# Side-chain replacements in a minibinder against an EthD domain protein

A protein surface that mixes amides, hydroxyls and hydrocarbon poses a chemical problem: a binder must cover the nonpolar patches without stranding polar groups away from water. The site studied here, on an EthD domain-containing protein from Bacillales, combined a helical stretch rich in glutamine and asparagine with exposed valines, a proline-rich loop and a short piece of strand. All structures and binding outcomes were computed, and none was measured in an assay.

Target sequence: MAKLMVMYERPTNIDDFEKYYQEVHLPMVQEVPNLKNACINRVIQTQNSSEPIYLIAELEFENMEVLQNALSSTGGQKLQNDVVNLVKLLPKPPIVCITE

Starting binder, 78 residues: SKEEMKAEAPRIYVELMFAIYDPFADRVDEIRARARELGGTEGIKRRASELTDEAIDDHNEAMDVLNEIFERTIEAIN

Co-folded model of the target and the binder:
Amino acid sequence: MAKLMVMYERPTNIDDFEKYYQEVHLPMVQEVPNLKNACINRVIQTQNSSEPIYLIAELEFENMEVLQNALSSTGGQKLQNDVVNLVKLLPKPPIVCITE
Amino acid sequence: SKEEMKAEAPRIYVELMFAIYDPFADRVDEIRARARELGGTEGIKRRASELTDEAIDDHNEAMDVLNEIFERTIEAIN
Repeated sequence: MAKLMVMYERPTNIDDFEKYYQEVHLPMVQEVPNLKNACINRVIQTQNSSEPIYLIAELEFENMEVLQNALSSTGGQKLQNDVVNLVKLLPKPPIVCITE
Repeated sequence: SKEEMKAEAPRIYVELMFAIYDPFADRVDEIRARARELGGTEGIKRRASELTDEAIDDHNEAMDVLNEIFERTIEAIN
């Protein structure tokens, strides 16, 4: 199993972020090939952190090879480029992790 | 060998992807820290936005190059 995890701090304007995320960003997830599961978690509370985490996106793939092929694909490139574009709606760039 | 390159390719891709992302994130953090330090006037915010757009463009261009090179490399070893 391999996961791409993206953690977003509380947006500067939550309504603007949610509108863009729901209407523009999330539809791009549908273009990512061989995605096994996608989970969007809105965070209730964060302990022991100076920065409040707002949302955690998890994209699950069967293995690292499938994840790499997905991220380097046309659909994966669009999604990745839009993650950095989201920085305009955020106080800090998202934290990105890849796990096995 | 080709087999060794195939086995390492996913890890190498992720390493290169983060090698592109990390400087972008640092650059945006610095842009915002400088804007806050200078008082956050409308002119300063506008300049910070322009610099952020440049950072995004540079990141996306680097990712385009990575993905093109990686696609050709995978084709060559298959």

The binder met the target with two helices. A script chose the replacements, and each variant was compared with the template, the best design at that point. Target residues are labelled as such, and all others belong to the binder.

## The polar helical face and the proline-rich loop

The first variant, F70H, replaced a helix 2 phenylalanine that lay against target Q68. With histidine in the binder, predicted affinity rose, and this variant became the template. H70 rested on target S72, while helix 1 contacts shifted: P10 left target M64 and E65 for N69, and R11 and V14 reached target Q68. A polar ring may have suited the serine's surroundings better than a hydrocarbon one, although the rearrangement could also have contributed.

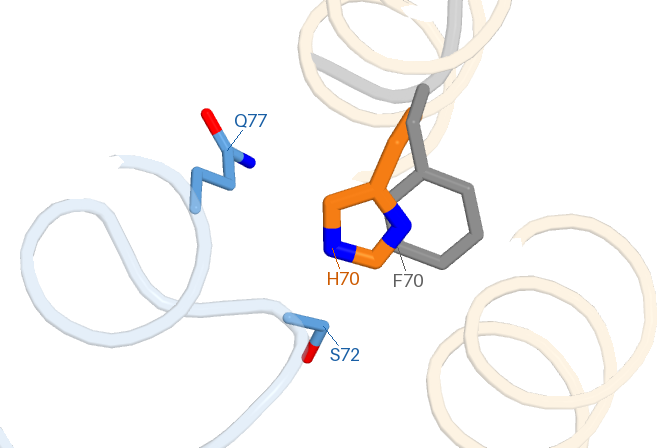
F70H near target S72 and Q77, with the old binder laid onto the new pose, the old side chain gray, the new one orange and target residues blue. In every panel, a dashed line is a polar contact in that particular model; a bond that most other predictions lack is treated as absent in the text.

R32H replaced a helix 1 arginine that hydrogen-bonded to the backbone of target V87, L90 and P91. Carrying histidine, the binder was predicted to bind like the template, which was kept. Only the bond to target P91 remained, and D29 settled against target K92. The arginine's full reach was apparently dispensable.

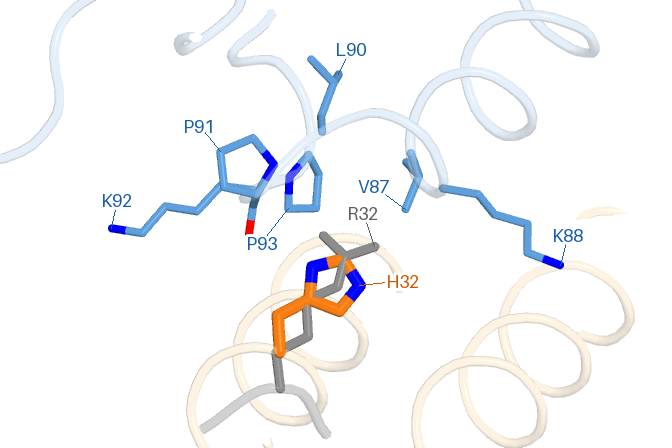
R32H beside target V87, K88 and the L90 to P93 loop.

Y21Q removed a helix 1 tyrosine that touched target V83 and hydrogen-bonded to the target P94 backbone. It left predicted binding essentially unchanged and was not retained. Q21 only grazed target Q80, but E71 gained a hydrogen bond to target Q77 and D29 met target K92, perhaps offsetting the loss.

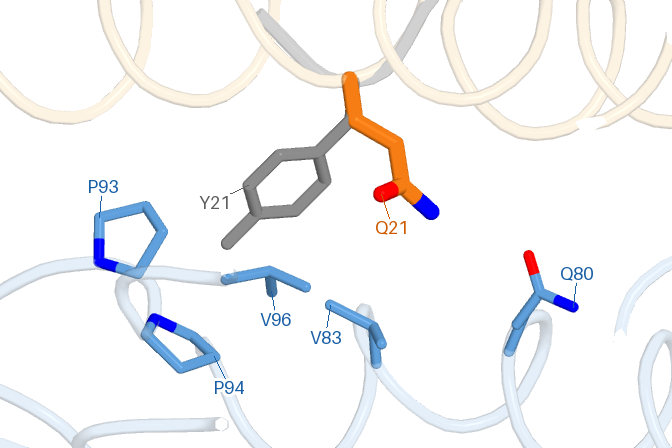
Y21Q with target Q80, V83, P93, P94 and V96.

P10T altered a helix 1 proline lying against target Q68 and N69. The computed verdict was an equivalent binder, so proline stayed. Threonine touched the same pair, suggesting that these contacts did not require the proline ring.

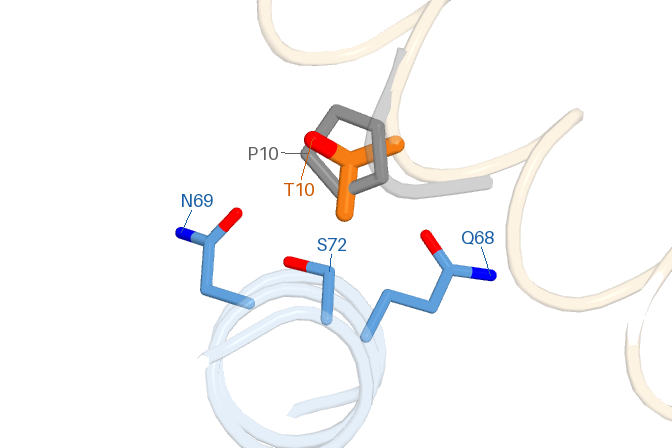
P10T beside target Q68, N69 and S72.

Y13W, V14W, D29S and R32I were introduced together in helix 1. Y13 had contacted target L71, S72 and Q77, and V14 target Q68 and L71. D29 had skimmed target K92 and P93, while R32 bonded to the loop backbone. The predicted outcome was a large decline, and the set was discarded. W13 kept the tyrosine's partners and W14 spread onto target M64, L67 and I98, while F18 lost target I98 and I32 could not form the arginine's hydrogen bonds. Crowding and lost polar contacts were both plausible causes, but neither was isolated.

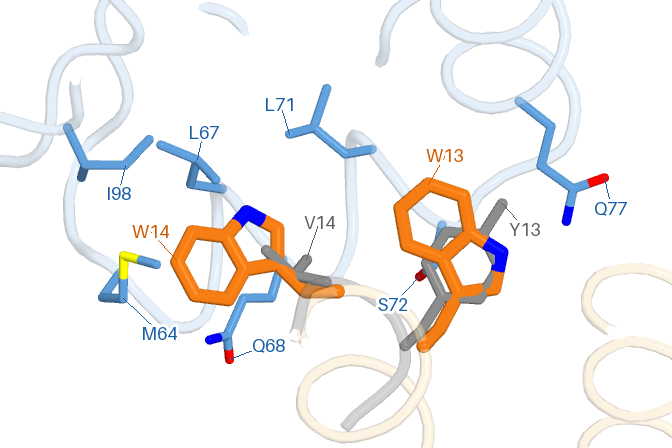
V14W and Y13W with target M64, L67, Q68, L71, S72, Q77 and I98.

## The target surface from L71 to N81

M63F replaced a helix 2 methionine that only brushed target Q80 and N81. Predicted affinity held, and the template stood. F63 lay against target Q77, Q80 and N81, while I56 lost target V84. Covering polar amides with a nonpolar ring may have offered little net gain.

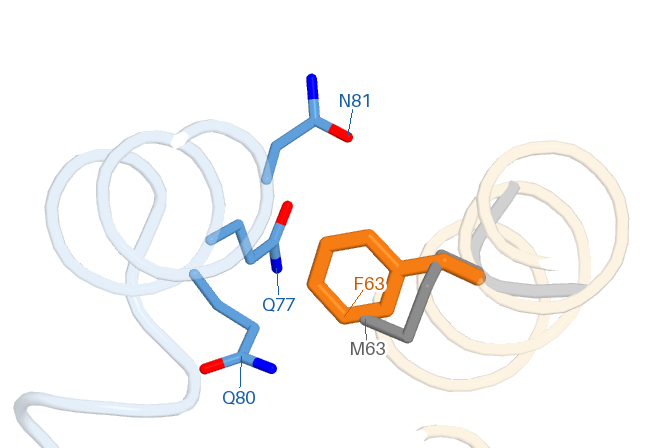
M63F beside target Q77, Q80 and N81.

H70M exchanged the histidine on target S72 for methionine. This binder was predicted to bind worse than the template and was dropped. M70 scarcely reached the serine, so a flexible, nonpolar chain appeared a poor substitute for the polar ring.

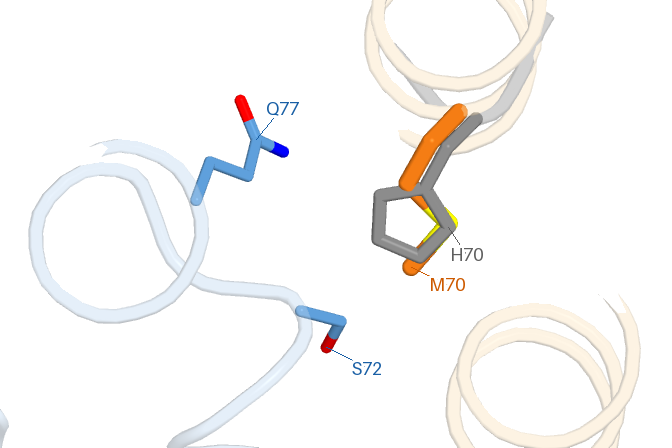
H70M near target S72 and Q77.

Y13T shortened the residue spanning target L71, S72 and Q77. It left modelled binding about the same and was not adopted. T13 kept only target S72, but M17 and M63 moved against target Q77 and Y21 reached target V84, which may have compensated.

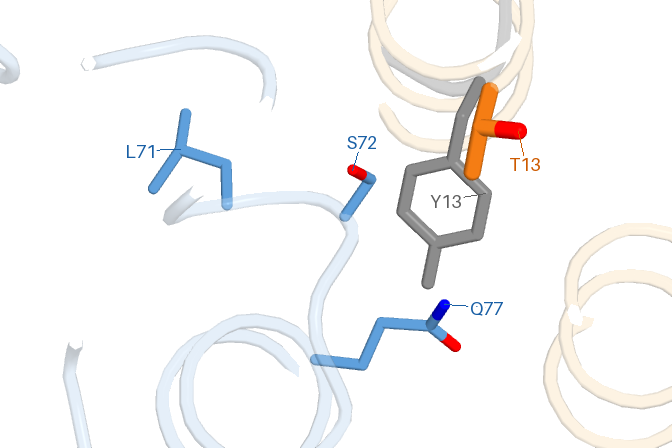
Y13T with target L71, S72 and Q77.

The next variant combined R11Q, V14A, M63E and N67D. R11 had touched target Q68, and V14 target Q68 and L71. In helix 2, M63 had grazed target Q80 and N81, and N67 had rested on target Q77. The predicted verdict was an impaired binder, and the template was unchanged. Q11 kept its contact, E63 met target N81, and D67 stayed on target Q77 while hydrogen-bonding to target N81. A14 nearly lost both partners. Thinner packing or the burial of new acidic groups could have been responsible.

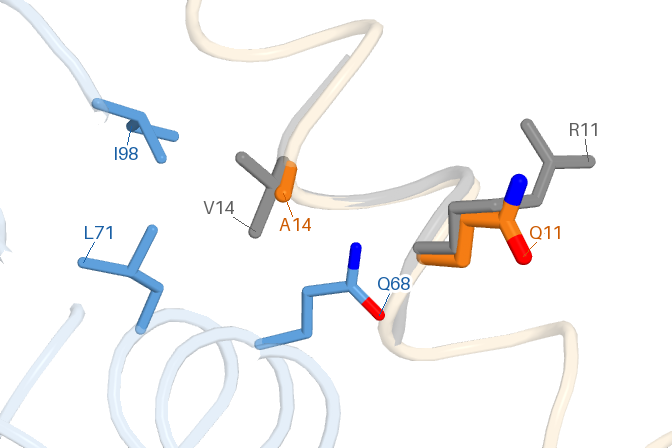
V14A and R11Q with target Q68, L71 and I98.

## The valine patch and its flanks

Y13L, F24Y, R32K and N67R were tested as a set. Y13 had spanned target L71, S72 and Q77, and helix 1 residue F24 had covered target V84 and V87. R32 had bonded to the loop backbone, and N67 had touched target Q77. The outcome was a steep decline in predicted binding, and none was kept. Y24 hydrogen-bonded to the target V84 backbone but lost target V87. K32 retained bonds to target V87 and L90, and R67 stayed on target Q77. L13 touched only target S72, which H70 no longer reached. Poorer coverage of the valines or the serine may have mattered, but no single replacement could be blamed.

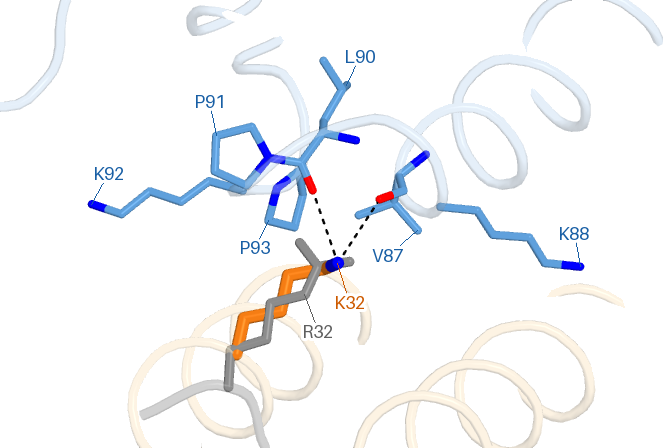
R32K beside target V87, K88 and the L90 to P93 loop.

M17A truncated a helix 1 methionine lying on target L71 and Q80. Predicted affinity held, and the template remained. A17 made only a glancing contact with target Q80, suggesting that the methionine's packing contributed little.

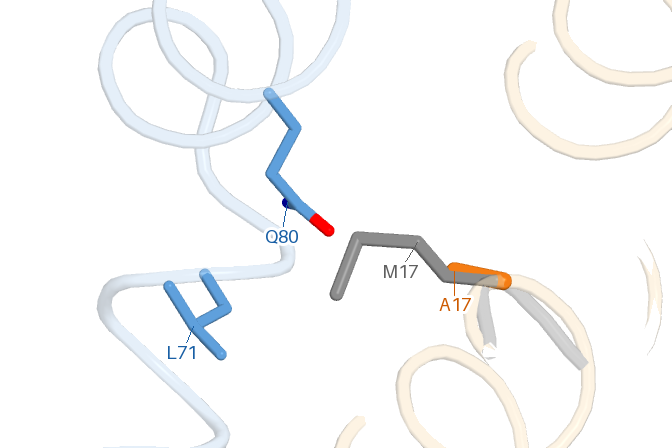
M17A with target L71 and Q80.

R11A, Y13L, Y21F and D53Q came next. R11 had touched target Q68, and Y13 target L71, S72 and Q77. Y21 had engaged target V83 and the P94 backbone, while D53 in helix 2 had skimmed target K88. Carrying all four, the binder was predicted to bind far worse and was set aside. A11 kept its contact and Q53 hydrogen-bonded to target K88, but F21, lacking a hydroxyl, lost the backbone bond and shifted to target V84. L13 again touched only target S72, and H70 again lost it. This recurrence cast suspicion on Y13L, although it was never tested alone and threonine had been tolerated there.

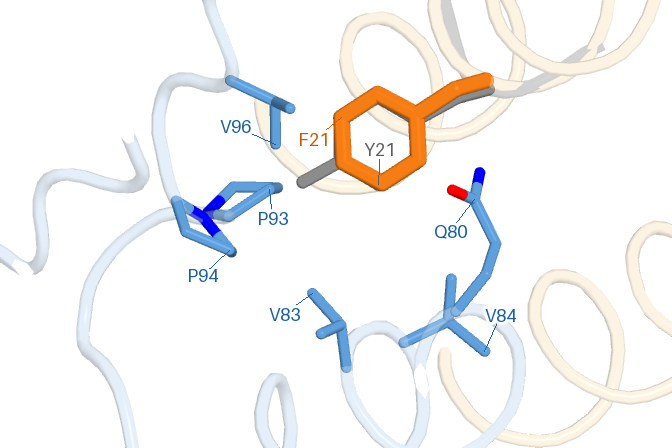
Y21F with target Q80, V83, V84, P93, P94 and V96.

F24P replaced the ring covering target V84 and V87. It sharply weakened predicted binding and was rejected. No reliable bound arrangement emerged, so new contacts could not be assigned. Proline lacks a backbone amide hydrogen and probably distorted helix 1, besides removing the aromatic surface.

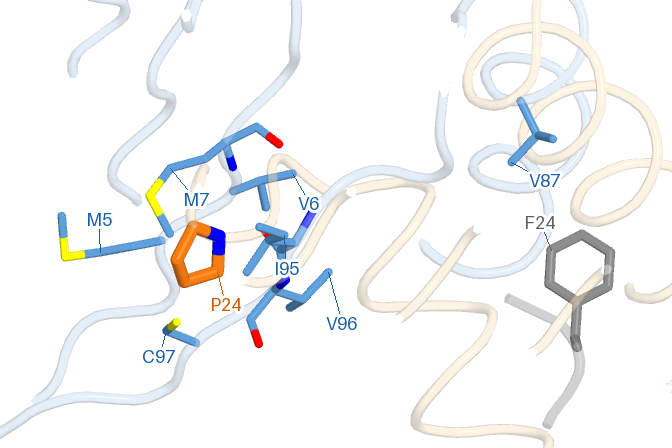
F24P, with the variant laid onto the earlier design's pose, and target M5, V6, M7, V87, I95, V96 and C97.

N60F enlarged a helix 2 residue that just reached target V84. The computed verdict was an equivalent binder, and asparagine stayed. F60 lay against target N81 and V84, but the added contact brought no evident benefit.

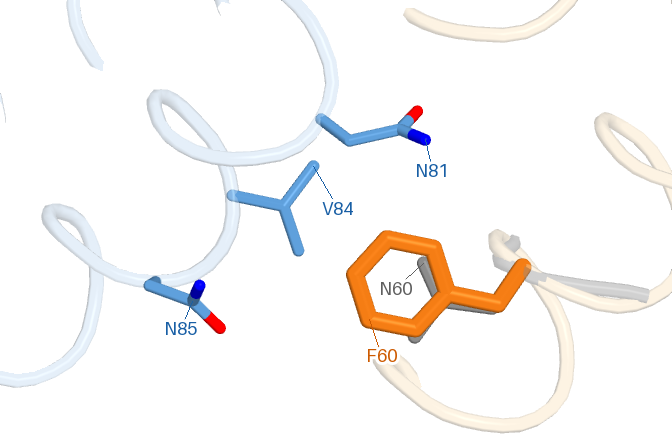
N60F beside target N81, V84 and N85.

## The helical face from Q68 to V84

V14T placed a hydroxyl on the residue touching target Q68 and L71. The predicted outcome was no appreciable change, and valine was kept. T14 retained target Q68 but lost L71. Its similar branched shape may have been sufficient.

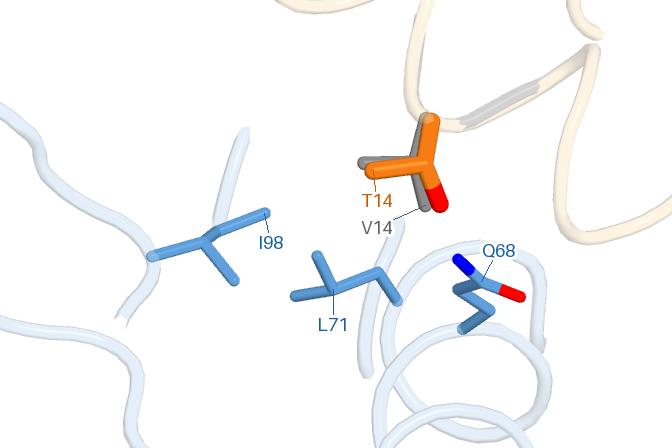
V14T with target Q68, L71 and I98.

H70D substituted aspartate for the histidine on target S72. Predicted affinity fell, and histidine stayed. The short carboxylate hardly touched the serine, suggesting that polarity without the ring's reach was insufficient.

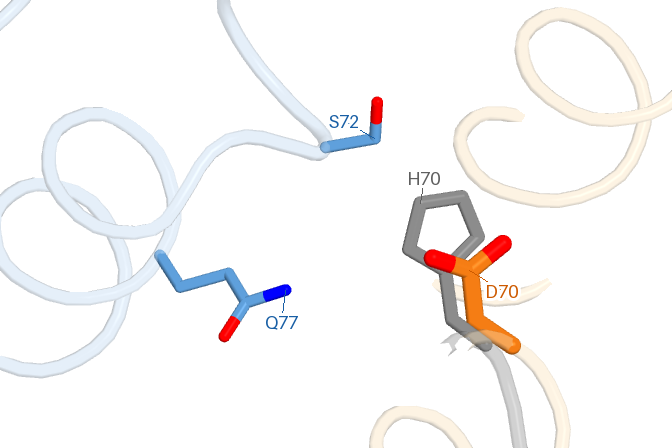
H70D near target S72 and Q77.

H59Y replaced a helix 2 histidine resting on target V84. Carrying tyrosine, the binder was predicted to bind better, and it became the template. Y59 covered both target V83 and V84 and hydrogen-bonded to target Q80. The likely advantage was a chemical match, with the ring on hydrocarbon and the hydroxyl at an amide.

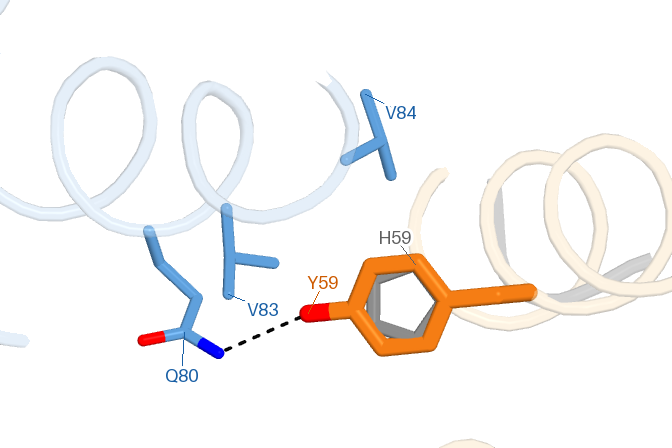
H59Y with target Q80, V83 and V84.

P10D, R27Q, D29N and T52V were then combined. P10 had touched target Q68 and N69, and D29 had grazed target K92 and P93. Neither R27 in helix 1 nor T52 in helix 2 had a persistent target contact. The set strengthened predicted binding, and all four entered the template. D10 kept the proline's partners and added hydrogen bonds to target N69 and S72. N29 lay against target K92, V52 brushed target V87, and Q27 still had no lasting partner. The aspartate's bonds offered a plausible explanation, but its contribution was not isolated.

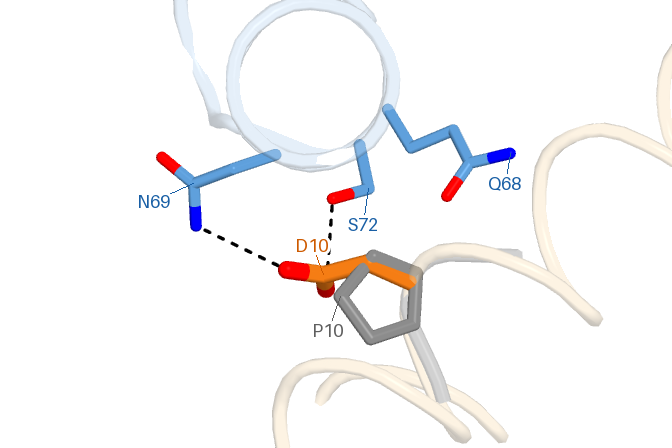
P10D beside target Q68, N69 and S72.

H70Y exchanged the histidine on target S72 for another polar ring. The predicted verdict was an equivalent binder, so histidine remained. Y70 rested on the serine and hydrogen-bonded to it, and I56 gained contact with target K88. Together with the phenylalanine, methionine and aspartate results, this suggested a preference for a ring bearing a polar group.

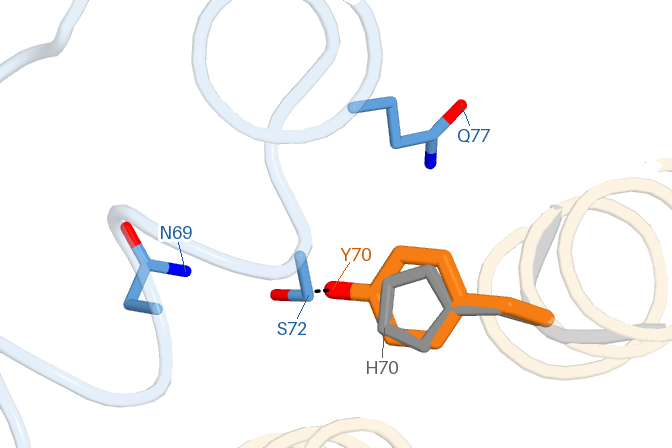
H70Y with target N69, S72 and Q77.

## The resulting complex

The best design carried P10D, R27Q, D29N, T52V, H59Y and F70H. It was predicted to bind far better than the starting binder, with a confidently modelled interface.

Final sequence: SKEEMKAEADRIYVELMFAIYDPFADQVNEIRARARELGGTEGIKRRASELVDEAIDDYNEAMDVLNEIHERTIEAIN

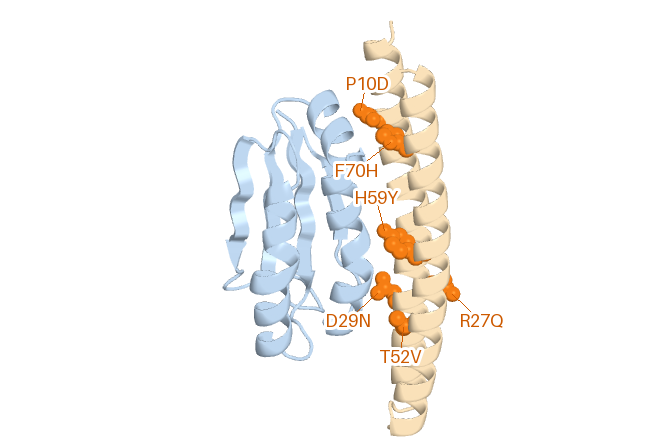
The whole final complex, with the target pale blue, the binder pale orange and side chains that differ from the start as orange spheres.

## What the target asks of a binder

The predictions favored side chains that combined packing with a well-placed polar group. The clearest cases were tyrosine at binder position 59, across target Q80, V83 and V84, and histidine or tyrosine at position 70, against target S72. Aspartate at position 10, bonded to target N69 and S72, was supported only as part of a group.

Nonpolar contacts completed the modelled interface: F24 on target V87, I56 on target V84, F18 on target V96 and I98, and A25 and V28 on target P93. Of these, only F24 was varied. Y21 and R32 supplied hydrogen bonds to the target's backbone, yet each tolerated a polar substitute. Positions 13 and 14 accepted threonine and position 17 alanine, each tested singly.

The predictions disfavored proline at position 24 and phenylalanine, methionine or aspartate at position 70. They also argued for caution with combinations that put leucine or tryptophan at position 13, or greatly changed the size of residue 14. Phenylalanine at position 60 or 63 added contact without improving predicted binding, so the target appeared to reward matched chemistry more than bulk.